The target is a zinc ribbon domain-containing protein from Aminobacterium, or possibly one domain of it. The site considered here combines loops bearing cysteine, methionine and proline with helices rich in methionine and phenylalanine, and charged residues are scattered among them.

Target sequence: MKKVCQNCGMPLEDPSLLGSERNGSLSHDYCIYCYRNGAFEQPRITIDEMIEKCIPFMVAEGFDKEKARQMLSEFLPRLHRWRSH

The starting design is a helical minibinder of 93 residues: QDDDDDDDDDEEEAREREAAMMFMIRIFMLIMWMRRMMAQGGGKDEFKRFLRRLENMREELEEFAPFFSPDELAIMRRAFRNAKETLRRRISQ

A model of the two together, with the target as the first chain:
């Protein structure tokens, strides 16, 4: 089964990618880049801000800016962190 | 409200396309974090881990390939190749 970070979509197949809870145990829902010590790295970021943060990396690889925004807007809300937003 | 047909082929294709889009986003999130790790002075062990992750995802790309447009595949393959070349260069320093 392919697990992904419920904040950013990072593949979680490697345990070294798992984030951490406050007590030091591994998170099975979030990656180490998004979630450490029981807290999101950017706890107040909105989904729109997350989309805008990600777009330049896709544009640098050749995606059209508006296509990249559309893709992120269609798929990020499916992740647990963003479902209510 | 439910104007949609019971067309199994269209619904299955939509599900497969959706899974392919989720896979594409996973690739770019991995590349984004790779670039951040490099900017923050990551070590060779982490570069090797990213390289193995990218190589493993190559097999998944082939499973999803029929559900991407040619333009999407070209972009992903170029991004994938560039990331692997960058990682190999850093590992070899």
């Amino acid at each position: 089964m392919k697990k992904v970070c419920q904040n950013c979509g990072m593949p979680l197949e490697d345990p070294s990618l798992l984030g951490s809870e406050r007590n030091g145990s591994l998170s099975h829902d979030y990656c180490i880049y998004c979630y450490r010590n029981g807290a999101f790295e950017q706890p107040r970021i909105t989904i729109d801000e997350m989309i805008e943060k990600c777009i330049p990396f896709m544009v640098a690889e050749g995606f059209d800016k508006e296509k990249a925004r559309q893709m992120l807007s269609e798929f990020l809300p499916r992740l647990h962190r963003w479902r209510s937003h | 409200q439910d104007d949609d047909d019971d067309d199994d082929d269209d619904e299955e294709e939509a599900r497969e396309r959706e899974a392919a889009m989720m896979f594409m986003i996973r690739i770019f999130m991995l590349i984004m974090w790779m670039r951040r790790m490099m900017a923050q002075g990551g070590g060779k062990d982490e570069f090797k881990r990213f390289l193995r992750r990218l190589e493993n995802m190559r097999e998944e790309l082939e499973e999803f390939a029929p559900f991407f447009s040619p333009d999407e595949l070209a972009i992903m393959r170029r991004a994938f190749r560039n990331a692997k070349e960058t990682l190999r260069r850093r590992i070899s320093q």

All structures and binding outcomes described here come from computation rather than measurement.

The first step, F28Y/R35N/R53K/I75T, is predicted to bind worse than the starting design. The substitutions span all three helices and make binder positions 28 and 75 more polar. Neither design can be placed reliably on the target, so contacts cannot explain the difference. The start remains the running best.

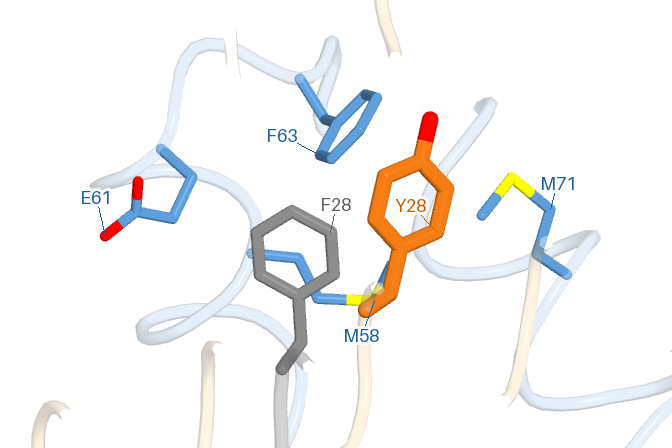
F28Y near target M58, E61, F63 and M71, with the old side chain in gray, the new one in orange and target residues in blue. The close-ups each come from a single predicted structure, whose polar contacts are dashed; only those that persist from model to model count as bonds in the text.

M21H/A79L, in helices 1 and 3, is expected to reduce affinity. One position becomes more polar and the other bulkier, but there is still no dependable binding mode to interpret. The pair is dropped.

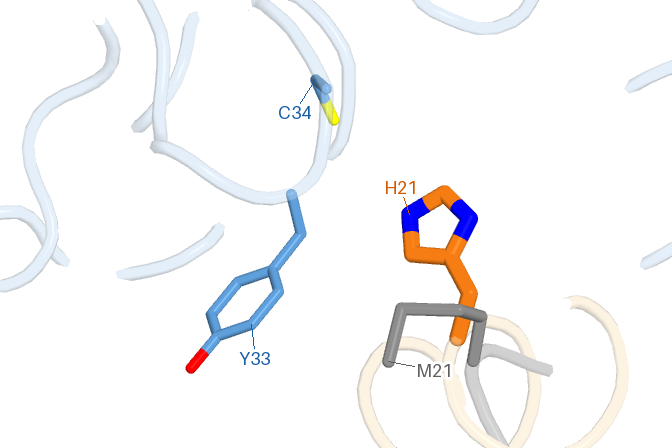
M21H with target Y33 and C34, the old binder laid onto the new pose.

With M32H, in helix 1, predicted affinity is far higher. The binder now adopts a well-defined pose, with H32 resting against target F57. A flat imidazole ring may suit that aromatic neighbor better than flexible methionine does. This design becomes the running best.

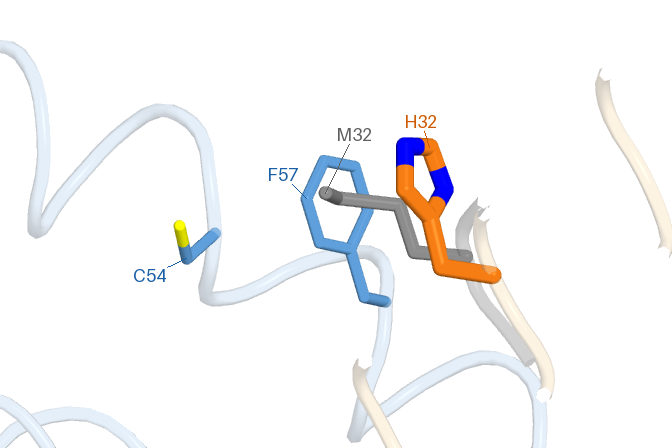
M32H with target C54 and F57.

Next door, I31R is predicted to impair binding severely. Binder I31 only grazes target E61, and arginine might seem a natural partner for that acid, yet the defined pose disappears. A long, charged side chain may be hard to accommodate here even beside an opposite charge. I31 stays.

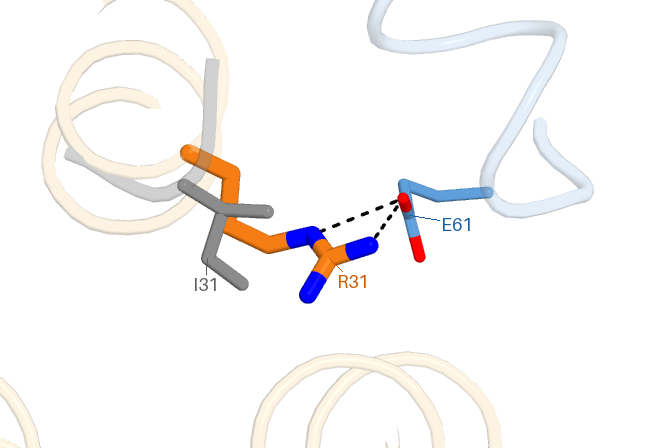
I31R with target E61.

The modelled interaction gets much weaker with I31M/A79S. Binder M31 lies against target E61, and S79 hydrogen-bonds to that same glutamate, which alanine simply touched. Elsewhere, binder W33 loses target C8, and binder R49 loses its hold on target S16. Those losses may outweigh the local gains, though neither substitution can be blamed alone. Both are discarded.

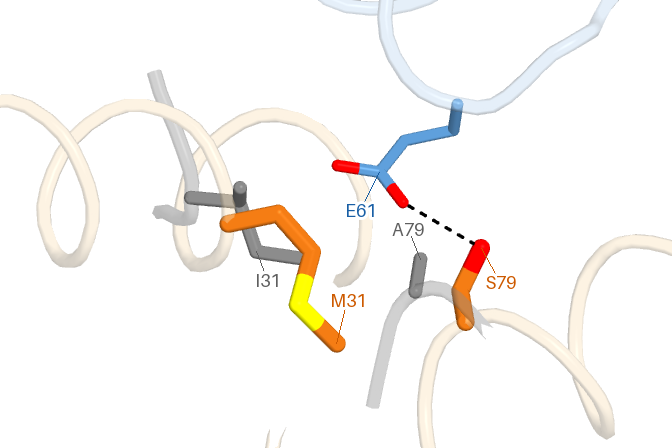
I31M/A79S with target E61.

M21V, in helix 1, leaves predicted affinity about the same. Valine meets target M71 as methionine did, suggesting that a shorter nonpolar side chain suffices. Binder I75 picks up target E61, while binder R53 loses its packing against target D14. The running best is unchanged.

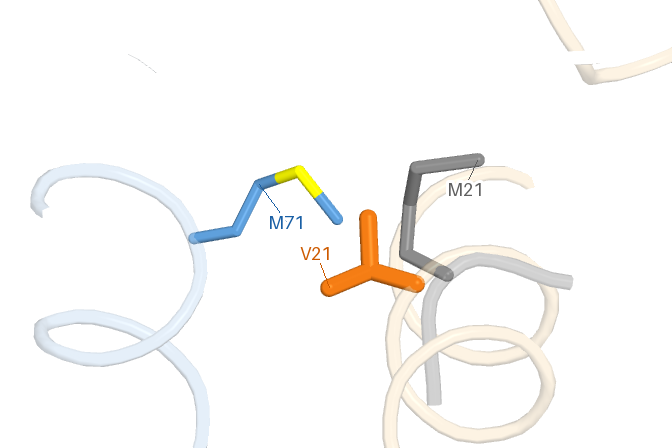
M21V with target M71.

L30F, in the same helix, is predicted to bind about as well as the running best. Either side chain covers target M10 and P11. Binder F50 gains contact with M10, but binder M29 and R26 slip off M10 and P11 respectively, and the hydrogen bond from binder R49 to target S16 goes. The ring seems merely to redistribute contacts and is not adopted at this step.

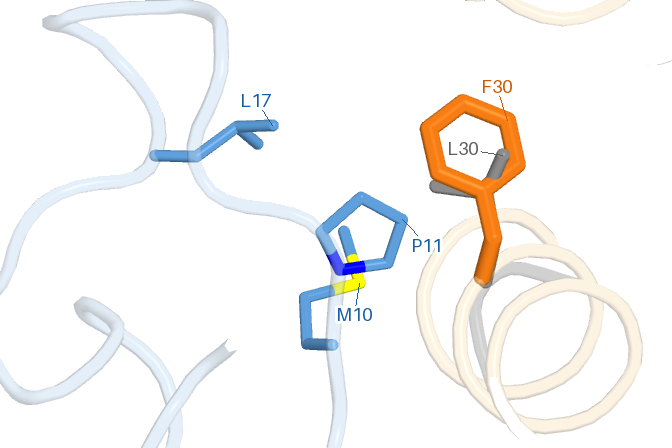
L30F with target M10, P11 and L17.

Predicted affinity is lower with H32R. Arginine still reaches target F57, but brings its positive charge close to target K53, a repulsion that mostly neutral histidine would probably avoid. Binder M29 also loses target F57, and binder R49 its hydrogen bond to target S16. H32 is retained.

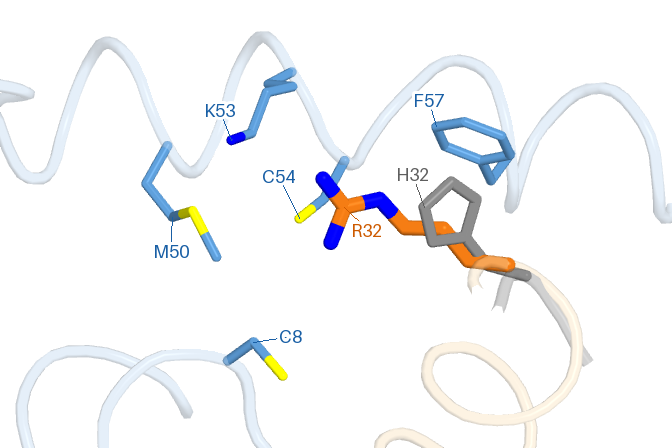
H32R with target K53, C54 and F57 among its neighbors.

E18Y/L30F/W33E/E60D is expected to reduce affinity sharply. No reliable pose remains. In helix 1, E18 had formed a salt bridge with target R78, and W33 had covered target C8, M10 and Y33; in helix 2, E60 had touched target K2. Removing the salt bridge and putting an acid on a largely nonpolar patch are both plausible causes, which this step cannot separate. The set is rejected.

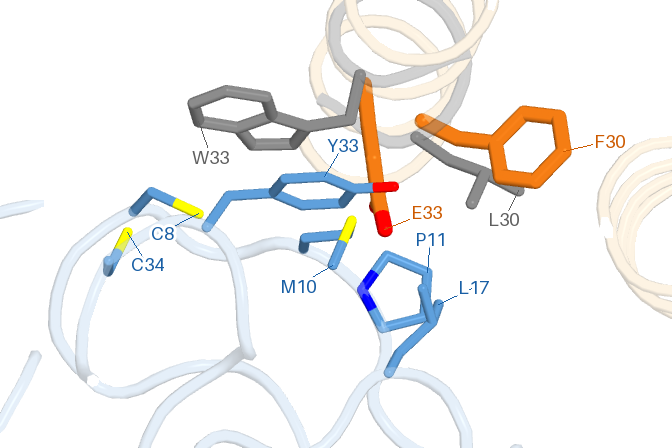
L30F/W33E with target C8, M10, P11 and Y33, the variant laid onto the earlier design's pose.

R53M, in helix 2, is predicted to improve binding. Arginine touched target L17 and formed a salt bridge with target D14. Methionine keeps only L17, while binder R49 takes over the salt bridge. The gain may come from giving the leucine a nonpolar partner while the acid stays paired. Binder M21 also shifts from target M71 to F75, and binder M57 leaves target P11. R53M joins M32H in the running best.

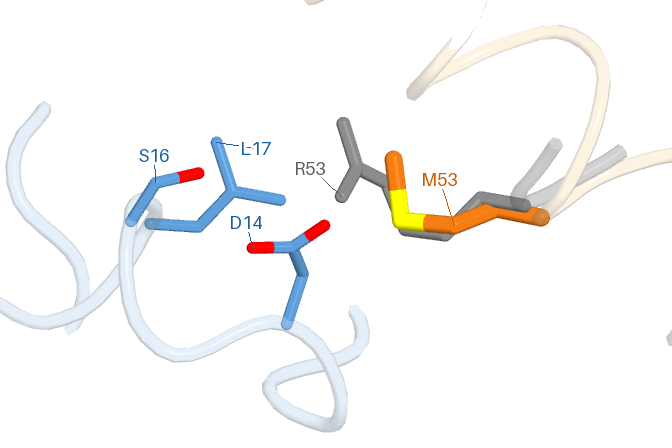
R53M with target D14, S16 and L17.

With D4L/M24I, both in helix 1, the modelled interaction gets stronger. Position 4 has no lasting contact with the target in either form, and I24 meets target F63 and M71 just as methionine did. Binder M21 and M57 regain target M71 and P11 respectively, while binder L30 loses target M10 and the R49 salt bridge lapses. The more rigid isoleucine may fit this hydrophobic patch better, but its effect is not isolated. Both substitutions are carried forward.

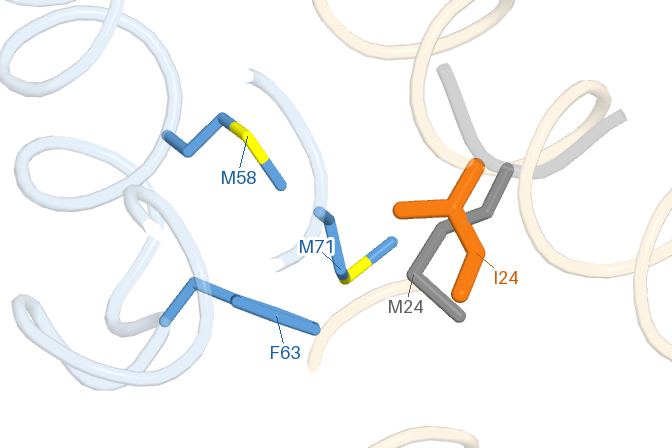
M24I with target M58, F63 and M71.

I24D is predicted to bind far worse. Aspartate keeps target M71 but loses F63, as does binder E72, and binder M29 comes away from target M10 and F57. A carboxylate among nonpolar side chains probably pays heavily for shedding water, and the return of the salt bridge between binder R49 and target D14 does not compensate. I24 stays.

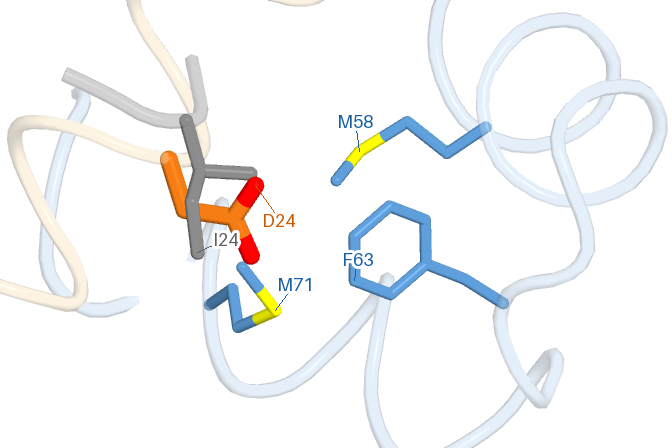
I24D with target M58, F63 and M71.

M29Q/H32R/W33Y/E46L lowers predicted affinity. In helix 1, Q29 hydrogen-bonds to the backbone of target C8 but gives up methionine's contacts with target C54 and F57, and R32 again approaches target K53. The binder's new tyrosine trades target C8 for L17 and I32, while position 46, in helix 2, stays off the interface. Lost nonpolar contact and charge repulsion could each contribute. None of these substitutions is kept.

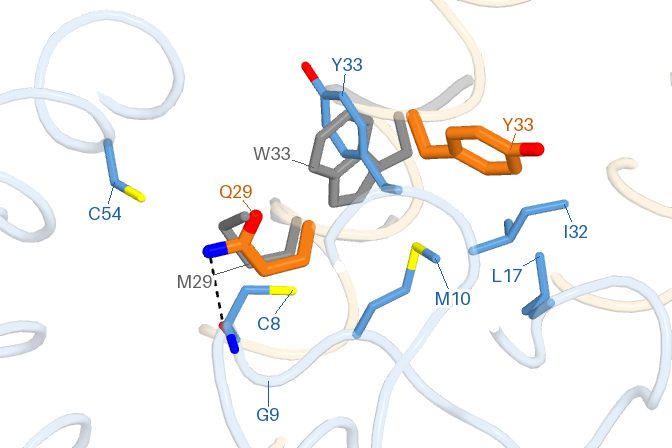
M29Q/W33Y with target C8, M10, L17, I32, Y33 and C54.

I24Y/R49I is predicted to impair binding. Tyrosine adds target M58 to the F63 and M71 that isoleucine reached. In helix 2, I49 touches target D14 and L17 but cannot make arginine's hydrogen bond to target S16. Either that loss or the bulk of the tyrosine may be responsible, and the running best stands.

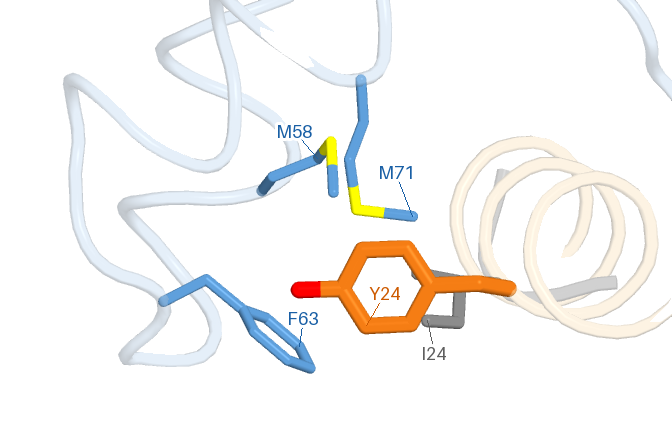
I24Y with target M58, F63 and M71.

On its own, W33Y makes little difference to predicted affinity. Like tryptophan, the binder's tyrosine covers target C8, M10 and Y33, so either aromatic ring appears adequate, with some neighboring contacts gained and others lost. This suggests that the earlier setback involving W33Y arose from its companions or from the combination. W33 is retained.

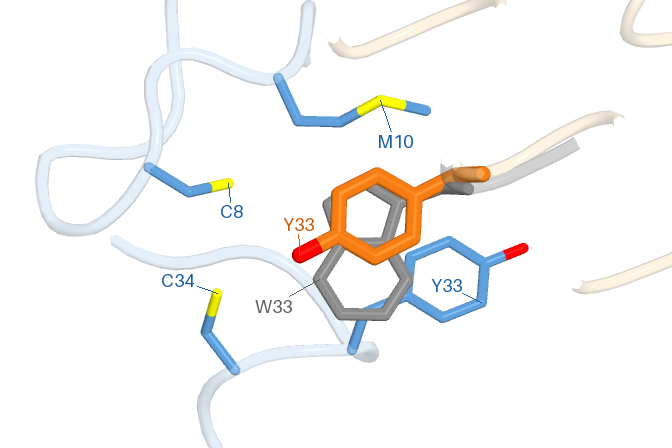
Binder W33Y with target C8, M10, Y33 and C34.

M21V/F28I/L30F/A79N is expected to enhance affinity. In helix 1, I28 keeps phenylalanine's contacts with target M58, E61 and F63 and adds F57. Binder F30 covers target M10 as well as P11, and V21 keeps target M71 while releasing E74. In helix 3, N79 replaces alanine's simple contact with a hydrogen bond to the backbone of target E61. There are losses too, including binder M29 leaving target M10 and C54. M21V and L30F were each neutral on an earlier design, which points toward F28I or A79N, although a joint effect is possible. The whole set is carried forward.

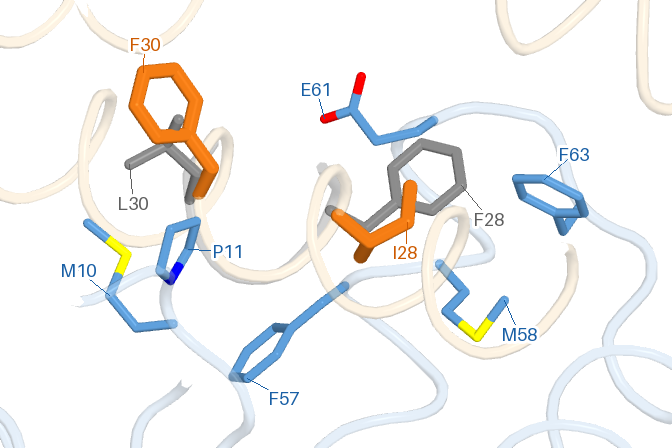
F28I/L30F with target M10, P11, F57, M58, E61 and F63.

The best design overall carries D4L/M21V/M24I/F28I/L30F/M32H/R53M/A79N. It is predicted to bind far better than the start, with a confidently modelled interface.

Final sequence: QDDLDDDDDDEEEAREREAAVMFIIRIIMFIHWMRRMMAQGGGKDEFKRFLRMLENMREELEEFAPFFSPDELAIMRRNFRNAKETLRRRISQ

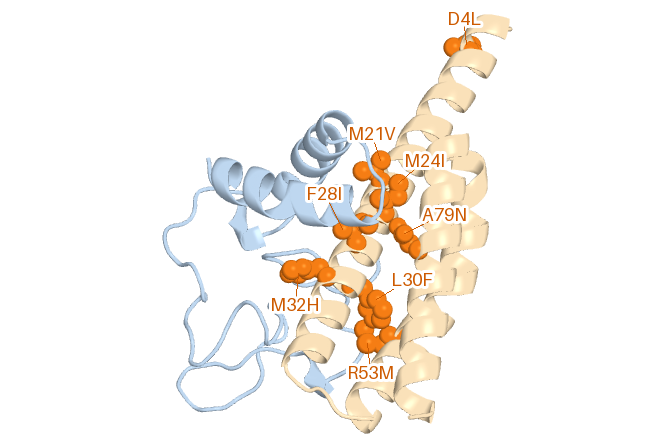
The whole final complex, with the target in pale blue, the binder in pale orange and side chains that differ from the start as orange spheres.

For this target, the predictions favor an interface carried by a largely nonpolar face of helix 1. Branched aliphatic side chains at binder positions 24, 25 and 28 cover the patch around target M58, F63, M71 and F75, with valine or methionine at 21 and isoleucine at 31 beside them. Histidine at 32, against target F57, has the strongest support of any single substitution. Toward the target's loops, the predictions favor keeping methionine at binder position 29, and accept leucine or phenylalanine at 30 and tryptophan or tyrosine at 33. Helix 2 does better with methionine than arginine at 53, next to target L17.

Polar contacts surround this core in the final model, although their individual value is untested. Binder E18, R35 and R52 form salt bridges with target R78, E61 and D14 respectively, while binder R49 hydrogen-bonds to target S16 and binder N79 to the backbone of target E61. The predictions disfavor charge within the core: aspartate at binder position 24, arginine at 31, arginine at 32 near target K53 and, less certainly, glutamate at 33.